Designing a minibinder for histidinol-phosphatase

The target is a histidinol-phosphatase from unclassified Theionarchaea, or possibly one domain of it. Its binding site is mostly loops: a stretch rich in aromatic side chains and available backbone groups, beside a more polar, acidic patch.

Target sequence: MIDYHVHSTYSMDGQSSLHSYVYTAQECNLKEIGFAEHVDLDPYLWGYNFLDFPRYRAALTQLQESTSLPIRCGIEVSYQPHLEGSIKEYISQTECDFVIGSVHEVDRVTMDRTFLQRYNPQEYFKTTENLITSGICDIVGHLEYFKRWGGSYSSLEYKDDICGLLQQMIEHHLVLEINTSGLRHPCQDTYPSLEVITWYKELGGELICLGSDAHHTEDTAFQFSSVIKQLKLKGFKIAANFSKRTLNYVEL

Starting binder, 66 residues: MYSKEEQIRLNKAFNERVQAKGNDNLTPDERALLKLKSRLYQEGIGIKDDELVDEAIEMIKAVLAQ

Computed backbone of the complex, before any changes:
């Protein structure tokens, strides 16, 4: 059991220290923990320039000396197409173990509870396609994140769009994040849905990782046991892990 | 009330103060403001022209003057 998506106080909206996450990970019997601190390069985002990456990296290196639990230094980048150059430059100057690419903005506007009234989901899928083909990330974060507020969205209605993205992810050797935070959001569903994960497997997708998107330690590995059971029933046997941007495999 | 450029500058300055002080050394006012910003961020309410954002920017300006 590995959690690759937690936010400490090195993210603007994180509420728990790095140390408290490592303690919690040991209590949960995690085999590895990956921090995915926010990187926001759009000045209109509240988190703009919040992460002190050198200090974050140094803190993880020091914390690793106190435990045999593998601790990974990751980032979650808020992707927008006009920021591609800035994002690549940022990553070239960091020593990450992994990079999660996430779409939080469509048409330069952060997705909020009104997104489905103002935008067609296809605009999110197009932005996600740009992320997938950009070469920026190792892991594609919380697919279908726009659904978090609930509403009349169905994965089935957009099957062709979603399967197109999944096929491109497979071709580019990207890891699909299975994010459990939606089980505590109004949508009450994983990101992506279990149906989408089934399509991924049917298309020959094998590369997955789990993320709780925890912002405090109580959400570490949130509902991972139940979700892992569902993934095993779908035929998944391994998860991806990373060291210095190098993909490896661990038992699910 | 605030120009976009001024909103961006003030927000960046606050984030830099938090980086410089570290999370453990924030004053109660700085911590409360960080919580407000975090809620706006999680709700998808970005830096834009409305009354809620203007109030957050006023709080940033006041905290930076301390």
């Amino acid at each position: 059991m590995i959690d690759y998506h937690v936010h400490s106080t090195y993210s603007m909206d994180g509420q728990s220290s790095l140390h408290s996450y490592v303690y919690t990970a040991q209590e949960c019997n995690l085999k590895e923990i990956g921090f995915a601190e926010h990187v926001d390069l759009d000045p209109y985002l509240w988190g703009y320039n919040f992460l002190d990456f050198p200090r974050y990296r140094a803190a993880l290196t020091q914390l690793q000396e106190s435990t045999s639990l593998p601790i990974r230094c990751g980032i979650e980048v808020s992707y927008q197409p006009h920021l591609e150059g800035s994002i690549k430059e940022y990553i070239s100057q960091t020593e990450c173990d992994f990079v999660i690419g996430s779409v939080h903005e469509v048409d330069r506007v952060t997705m909020d509870r009104t997104f489905l009234q103002r935008y067609n989901p296809q605009e999110y899928f197009k932005t996600t396609e740009n992320l997938i083909t950009s070469g920026i990330c190792d892991i594609v974060g919380h697919l279908e994140y726009f659904k978090r507020w609930g509403g009349s969205y169905s994965s089935l209605e957009y099957k062709d769009d979603i399967c197109g993205l999944l096929q491109q992810m497979i071709e580019h050797h990207l890891v699909l994040e299975i994010n459990t935070s939606g089980l505590r959001h109004p949508c009450q569903d994983t990101y992506p849905s279990l149906e989408v994960i089934t399509w991924y497997k049917e298309l020959g997708g094998e590369l997955i990782c789990l993320g709780s998107d925890a912002h405090h330690t109580e959400d570490t590995a949130f509902q991972f046991s139940s979700v892992i059971k569902q993934l095993k029933l779908k035929g998944f046997k391994i998860a991806a892990n990373f060291s210095k941007r190098t993909l490896n495999y661990v038992e699910l | 009330m605030y120009s976009k450029e001024e909103q961006i500058r003030l927000n960046k300055a606050f984030n830099e103060r938090v980086q410089a002080k570290g999370n453990d050394n924030l004053t109660p006012d700085e911590r409360a403001l960080l919580k407000l910003k975090s809620r706006l961020y999680q709700e998808g309410i970005g830096i834009k022209d409305d009354e809620l954002v203007d109030e957050a920017i006023e709080m940033i300006k006041a905290v930076l003057a301390q």

The binder's first helix follows the aromatic loop, target P43 to F50. Its second helix reaches target M12, D13, H38 and D40, and all three helices touch target W46. Every structure and outcome here is computed, not measured. Each design edits the running best, initially the starting binder.

Problem: What do I8K and N15G, both in the first helix, do?

Solution: They are predicted to be severely damaging. K8 still rests on target P43 and Y44, but G15 loses asparagine's hydrogen bonds to the backbone of target W46 and Y48 and only grazes F50. That loss, plus glycine's tendency to loosen helices, is a likely cause.

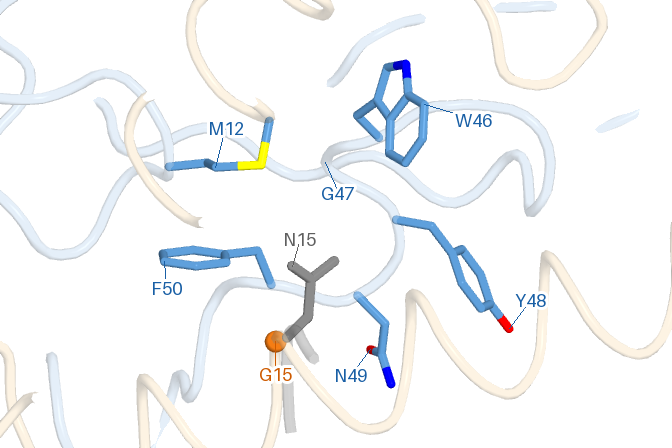
N15G beside target W46, Y48 and F50, with the old side chain gray, the new one orange and target residues blue. Each close-up shows one of several predicted models, with close polar atoms joined by dashes; some don't hold up in repeat predictions, and the text doesn't count them.

Problem: How does the first helix take K4D and V18W?

Solution: The prediction is heavy damage. Position 4 still contacts target Y44, and position 18 target F50, so the contacts offer no clear explanation. Reversed charge or tryptophan's bulk could be responsible.

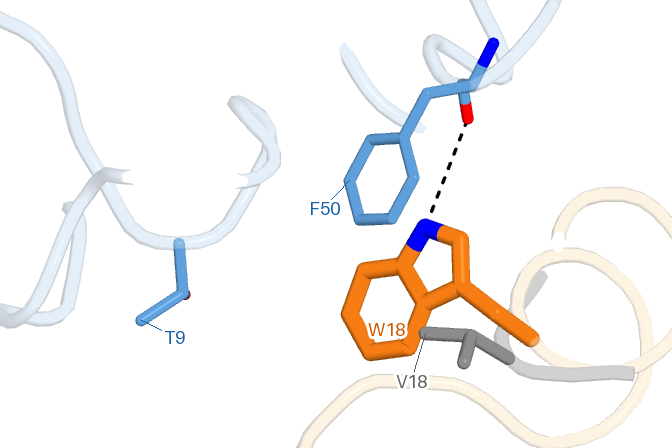
V18W with target T9 and F50.

Problem: What about N11Y in the first helix with K37F in the second?

Solution: This design is predicted to be very damaging. N11 hydrogen bonds to the backbone of target L45 and W46, whereas Y11 bonds to target P43 and leans on Y48, which binder K12 no longer touches. F37 retains target M12 and W46. The compact amide probably fits this loop better than a large ring.

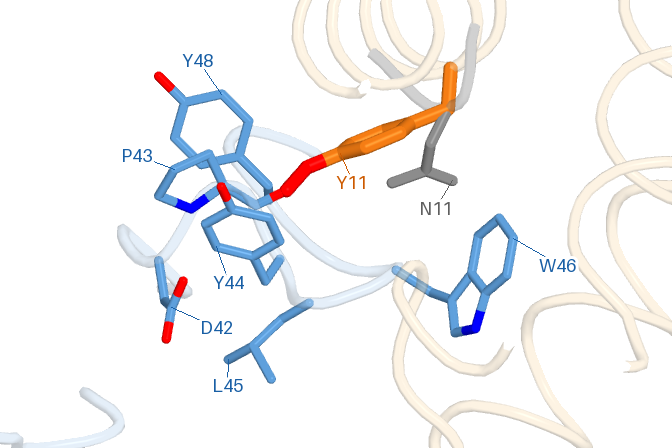
N11Y among target P43, L45, W46 and Y48.

Problem: What follows from S38K in the second helix and I45H in the loop after it?

Solution: The pair is predicted to be damaging. H45 preserves the backbone hydrogen bond to target W46. K38 stays against target D13 but loses serine's bond to the M12 backbone, while binder Y41 loses its bond to target D40. The longer lysine may disturb its neighbors.

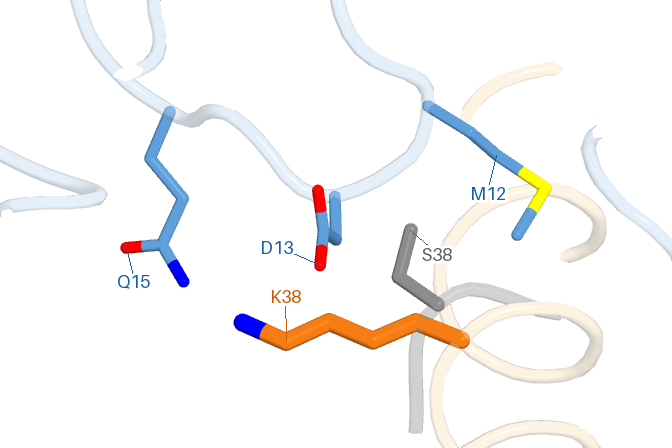
S38K near target M12, D13 and Q15.

Problem: How do I8W in the first helix and L34I in the second fare?

Solution: Severe damage is predicted. W8 keeps target P43 but loses Y44, and I34 leaves target F50, only brushing M12. Binder Y41 also stops packing against target M12, D13 and H38. Both new side chains are hydrophobic, which suggests that shape matters here.

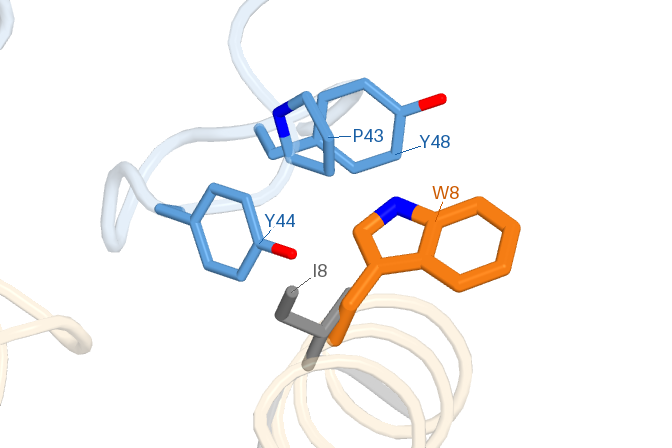
I8W with target P43, Y44 and Y48.

Problem: What happens with Q19Y in the first helix and K37L in the second?

Solution: These edits are predicted to be damaging. Y19 shifts the hydrogen bonding from the backbone of target N49 and F50 to that of F50, L51 and D52. L37 holds target W46 but loses M12, and binder K12 leaves target Y48. Tyrosine's wider reach apparently does not offset the losses.

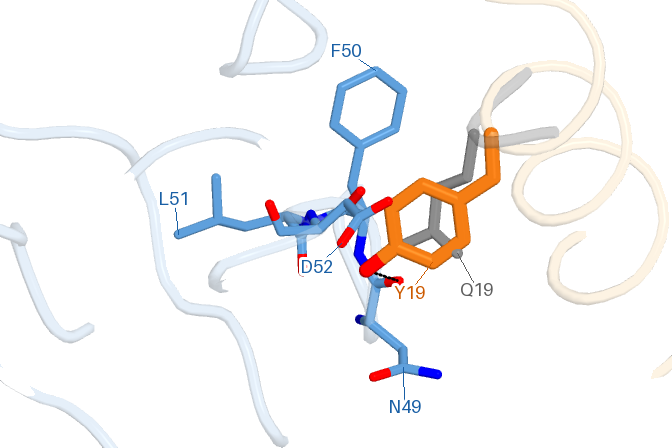
Q19Y alongside target N49, F50, L51 and D52.

Problem: What is the effect of Y41I and Q42N, neighbors in the second helix?

Solution: The predicted effect is damaging. Y41 reaches target D13 and hydrogen bonds to H38 and D40, while isoleucine, lacking a hydroxyl, keeps only the packing against target M12 and W46. N42 bonds to target R148 but loses D13. Retreat from the polar patch is a plausible cause.

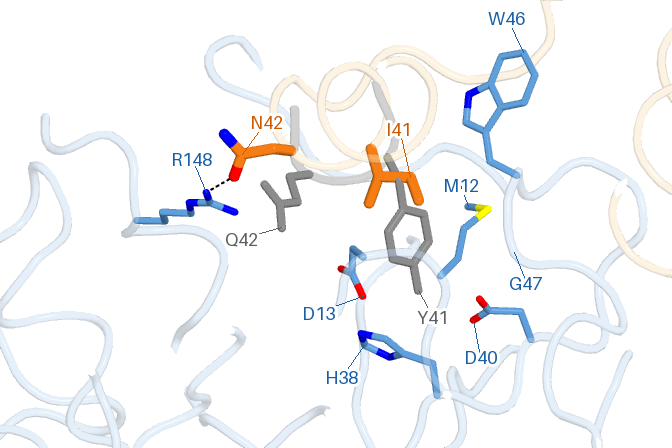
Y41I and Q42N with target M12, D13, H38, D40, W46 and R148.

Problem: What if the second helix takes L34A and Y41W?

Solution: That is predicted to be highly damaging. The small A34 no longer reaches target F50. W41 abandons tyrosine's partners for target H104, E105 and T110, and binder Q42 loses target D13 and R148. The larger ring may not fit where tyrosine sits.

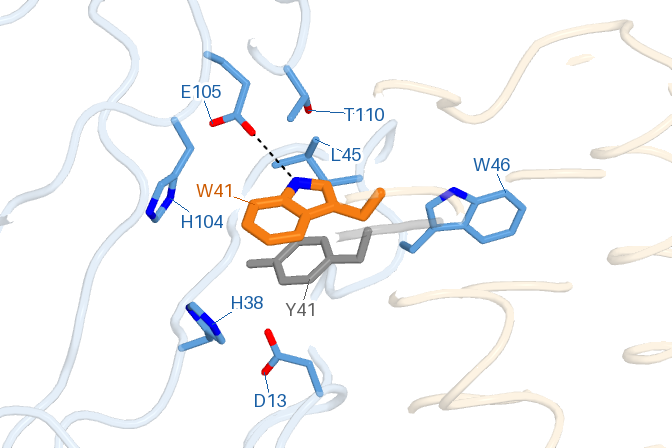
Y41W amid target H38, W46, H104, E105 and T110.

Problem: What comes of K35E in the second helix and I47L in the following loop?

Solution: The pair is predicted to be advantageous, and both edits enter the running best. Position 35 has no lasting target contact either way. L47 lies against target Y44 and W46, as isoleucine does, and binder A56 now meets W46 too. Leucine may settle better around these rings, though the charge change could also contribute.

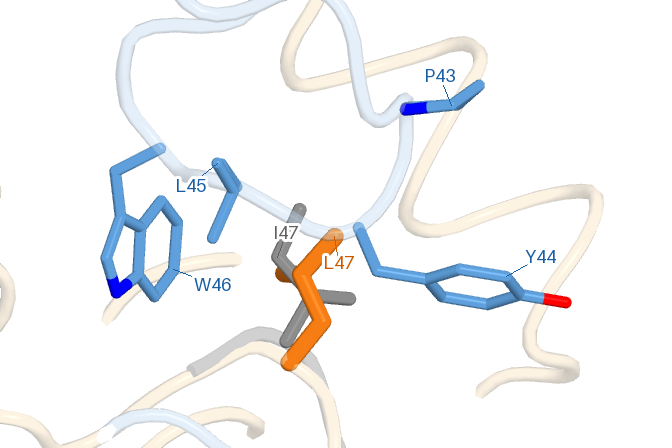
I47L beside target Y44 and W46.

Problem: How does this new running best respond to N15V and L34V, in the first and second helices?

Solution: The edits are predicted to be severely damaging. V15 touches target F50, but its side chain cannot hydrogen bond to the loop backbone. V34 trades target F50 for target Q15. Either lost interaction could matter, since both positions change together.

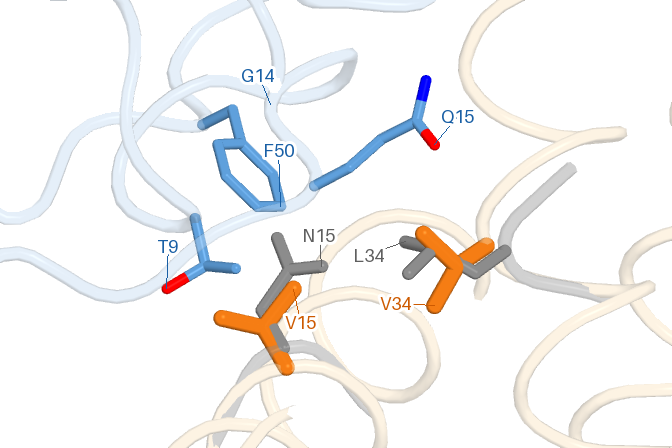
N15V and L34V near target Q15 and F50, with the old binder overlaid on the new pose.

Problem: Where does Q19V in the first helix lead when paired with Y41W?

Solution: It leads to predicted damage. V19 packs against target F50 and D52 without glutamine's bonds to the N49 and F50 backbone. W41 makes only glancing contacts and loses the bonds to target H38 and D40. The missing hydrogen bonds at either position could be the cause.

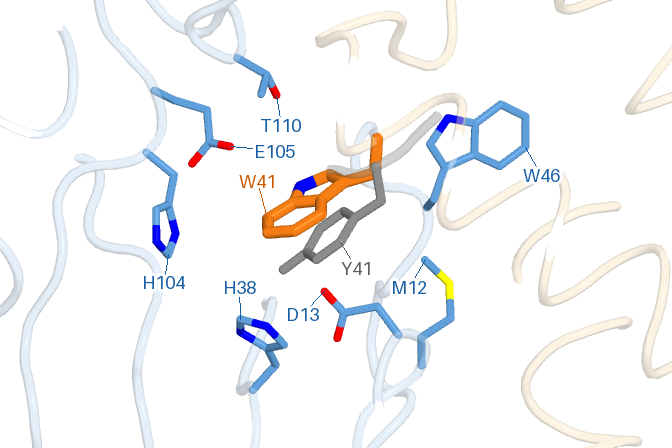
Y41W with target D13, H38, W46 and H104.

Problem: What do K4R in the first helix and K37A in the second bring?

Solution: They are predicted to be very damaging. In the running best, K4 touches target Y44 and K37 spans target M12 and W46. The edited binder cannot be placed reliably, so there are no new contacts to interpret.

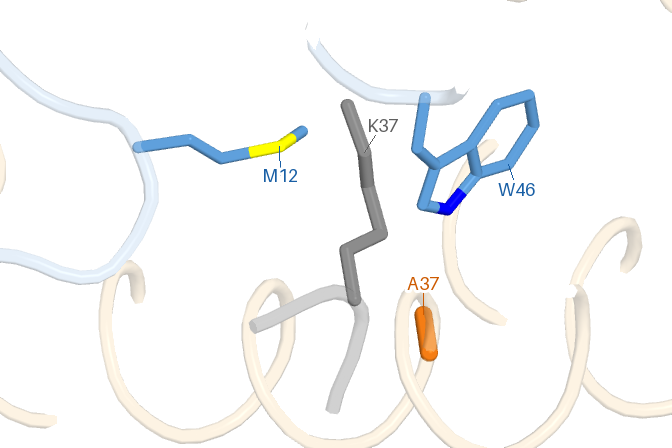
K37A with target M12 and W46.

Problem: How does a design with N15W in the first helix and Y41N in the second turn out?

Solution: It is predicted to be highly damaging, and its position on the target is too uncertain to read. Tryptophan probably cannot reproduce the bonds from N15 to the backbone of target W46 and Y48, and asparagine may be too short to reach target H38 and D40 as Y41 does.

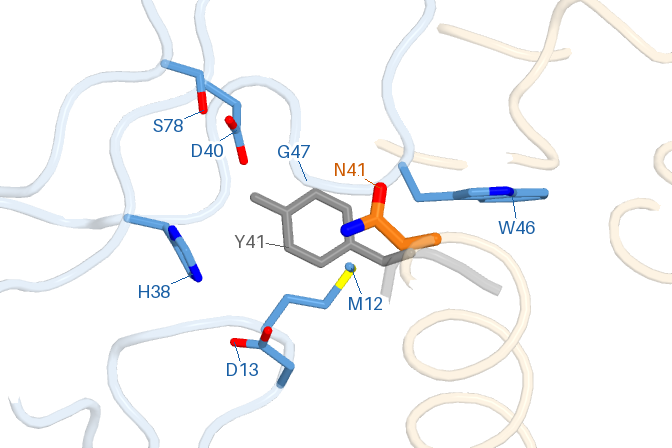
Y41N with target M12, D13, H38, D40 and W46.

Problem: What does K4R do alongside S38A in the second helix?

Solution: This combination is predicted to be advantageous and becomes the running best. R4 keeps the contact with target Y44. A38 stays against target D13 while giving up the bond to the M12 backbone. The contacts do not explain the gain, although small, helix-favoring alanine may steady the second helix.

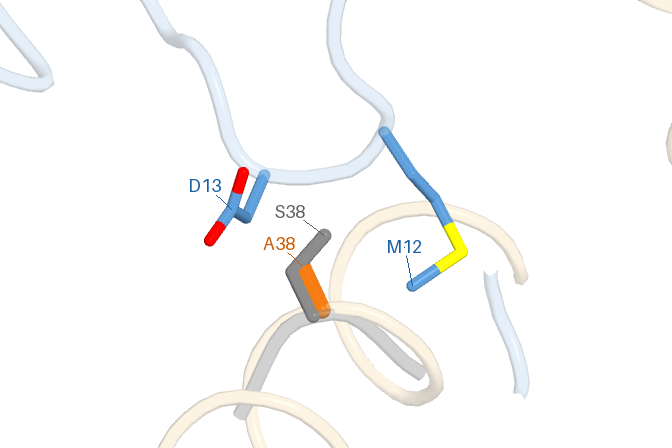
S38A beside target M12 and D13.

Problem: What about K37A in the second helix with I60A in the third?

Solution: The pair is predicted to be tolerated, with about the same outcome, so the running best is unchanged. A37 keeps target W46 but loses M12, which binder L34 now touches. A60 gives up only a faint contact with target W46. Since K37A also appears in a design predicted to be very damaging, its effect seems to depend on the surrounding sequence.

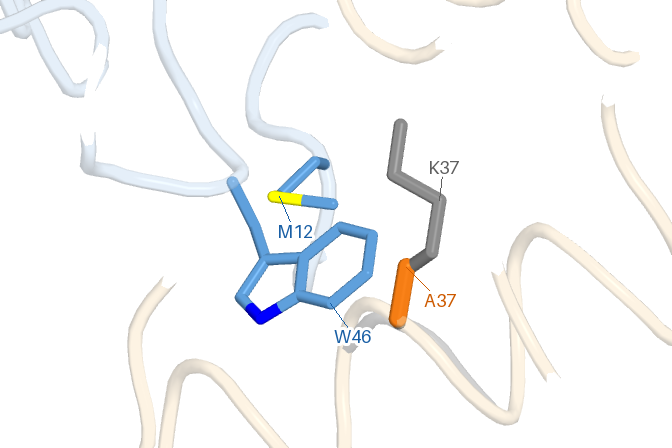
K37A next to target M12 and W46.

Problem: How do R39E in the second helix and A62E in the third affect the design?

Solution: Together they are predicted to be tolerated, and neither is carried forward. These positions make no persistent contact with the target before or after, which may be why the added negative charge changes so little.

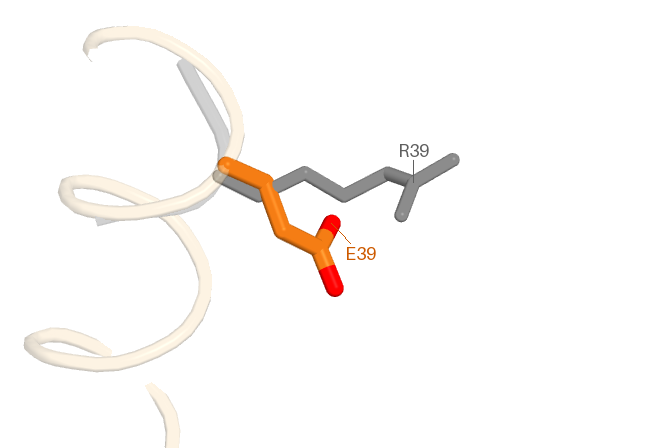
R39E, with no target residue close enough to be drawn.

The best design overall carries K4R, K35E, S38A and I47L. It is predicted to improve on the starting binder, and its interface is modelled with confidence.

Final binder: MYSREEQIRLNKAFNERVQAKGNDNLTPDERALLELKARLYQEGIGLKDDELVDEAIEMIKAVLAQ

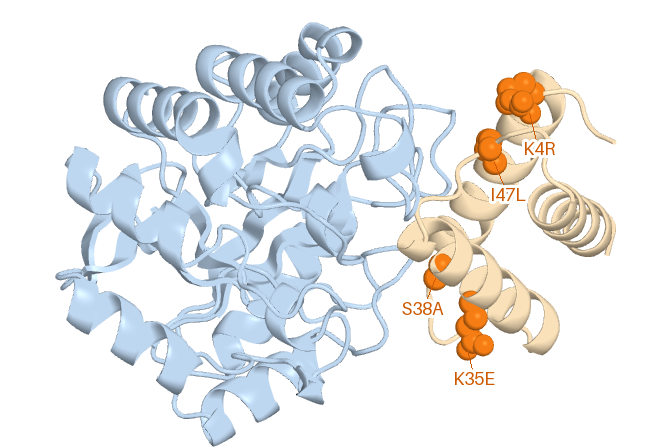
The final complex, with the target pale blue, the binder pale orange and the side chains that differ from the start as orange spheres.

The predictions favor a binder that hydrogen bonds to the backbone of the target's aromatic loop while packing around its rings. The amides of binder N11, N15 and Q19 supply those bonds. Medium-sized aliphatic side chains supply much of the packing: I8 against target P43 and Y44, V18 and L34 against target F50, and L47 against target Y44 and W46. At the polar patch, the favored residue is tyrosine at binder position 41, which rests on target M12 and W46 and bonds to target H38 and D40. Beside it, the best design has a small side chain at 38 and glutamine at 42, both touching target D13, and it keeps a long, positive side chain at 4 against target Y44.

Because the edits come in pairs, each preference is an inference. Still, the predictions argue against replacing the three amides or Y41, putting bulky rings at binder positions 8 or 18, lengthening the side chain at 38, or swapping L34 for something shorter or differently branched. Charge changes appear easiest to accommodate away from the interface, at binder positions 35, 39 and 62.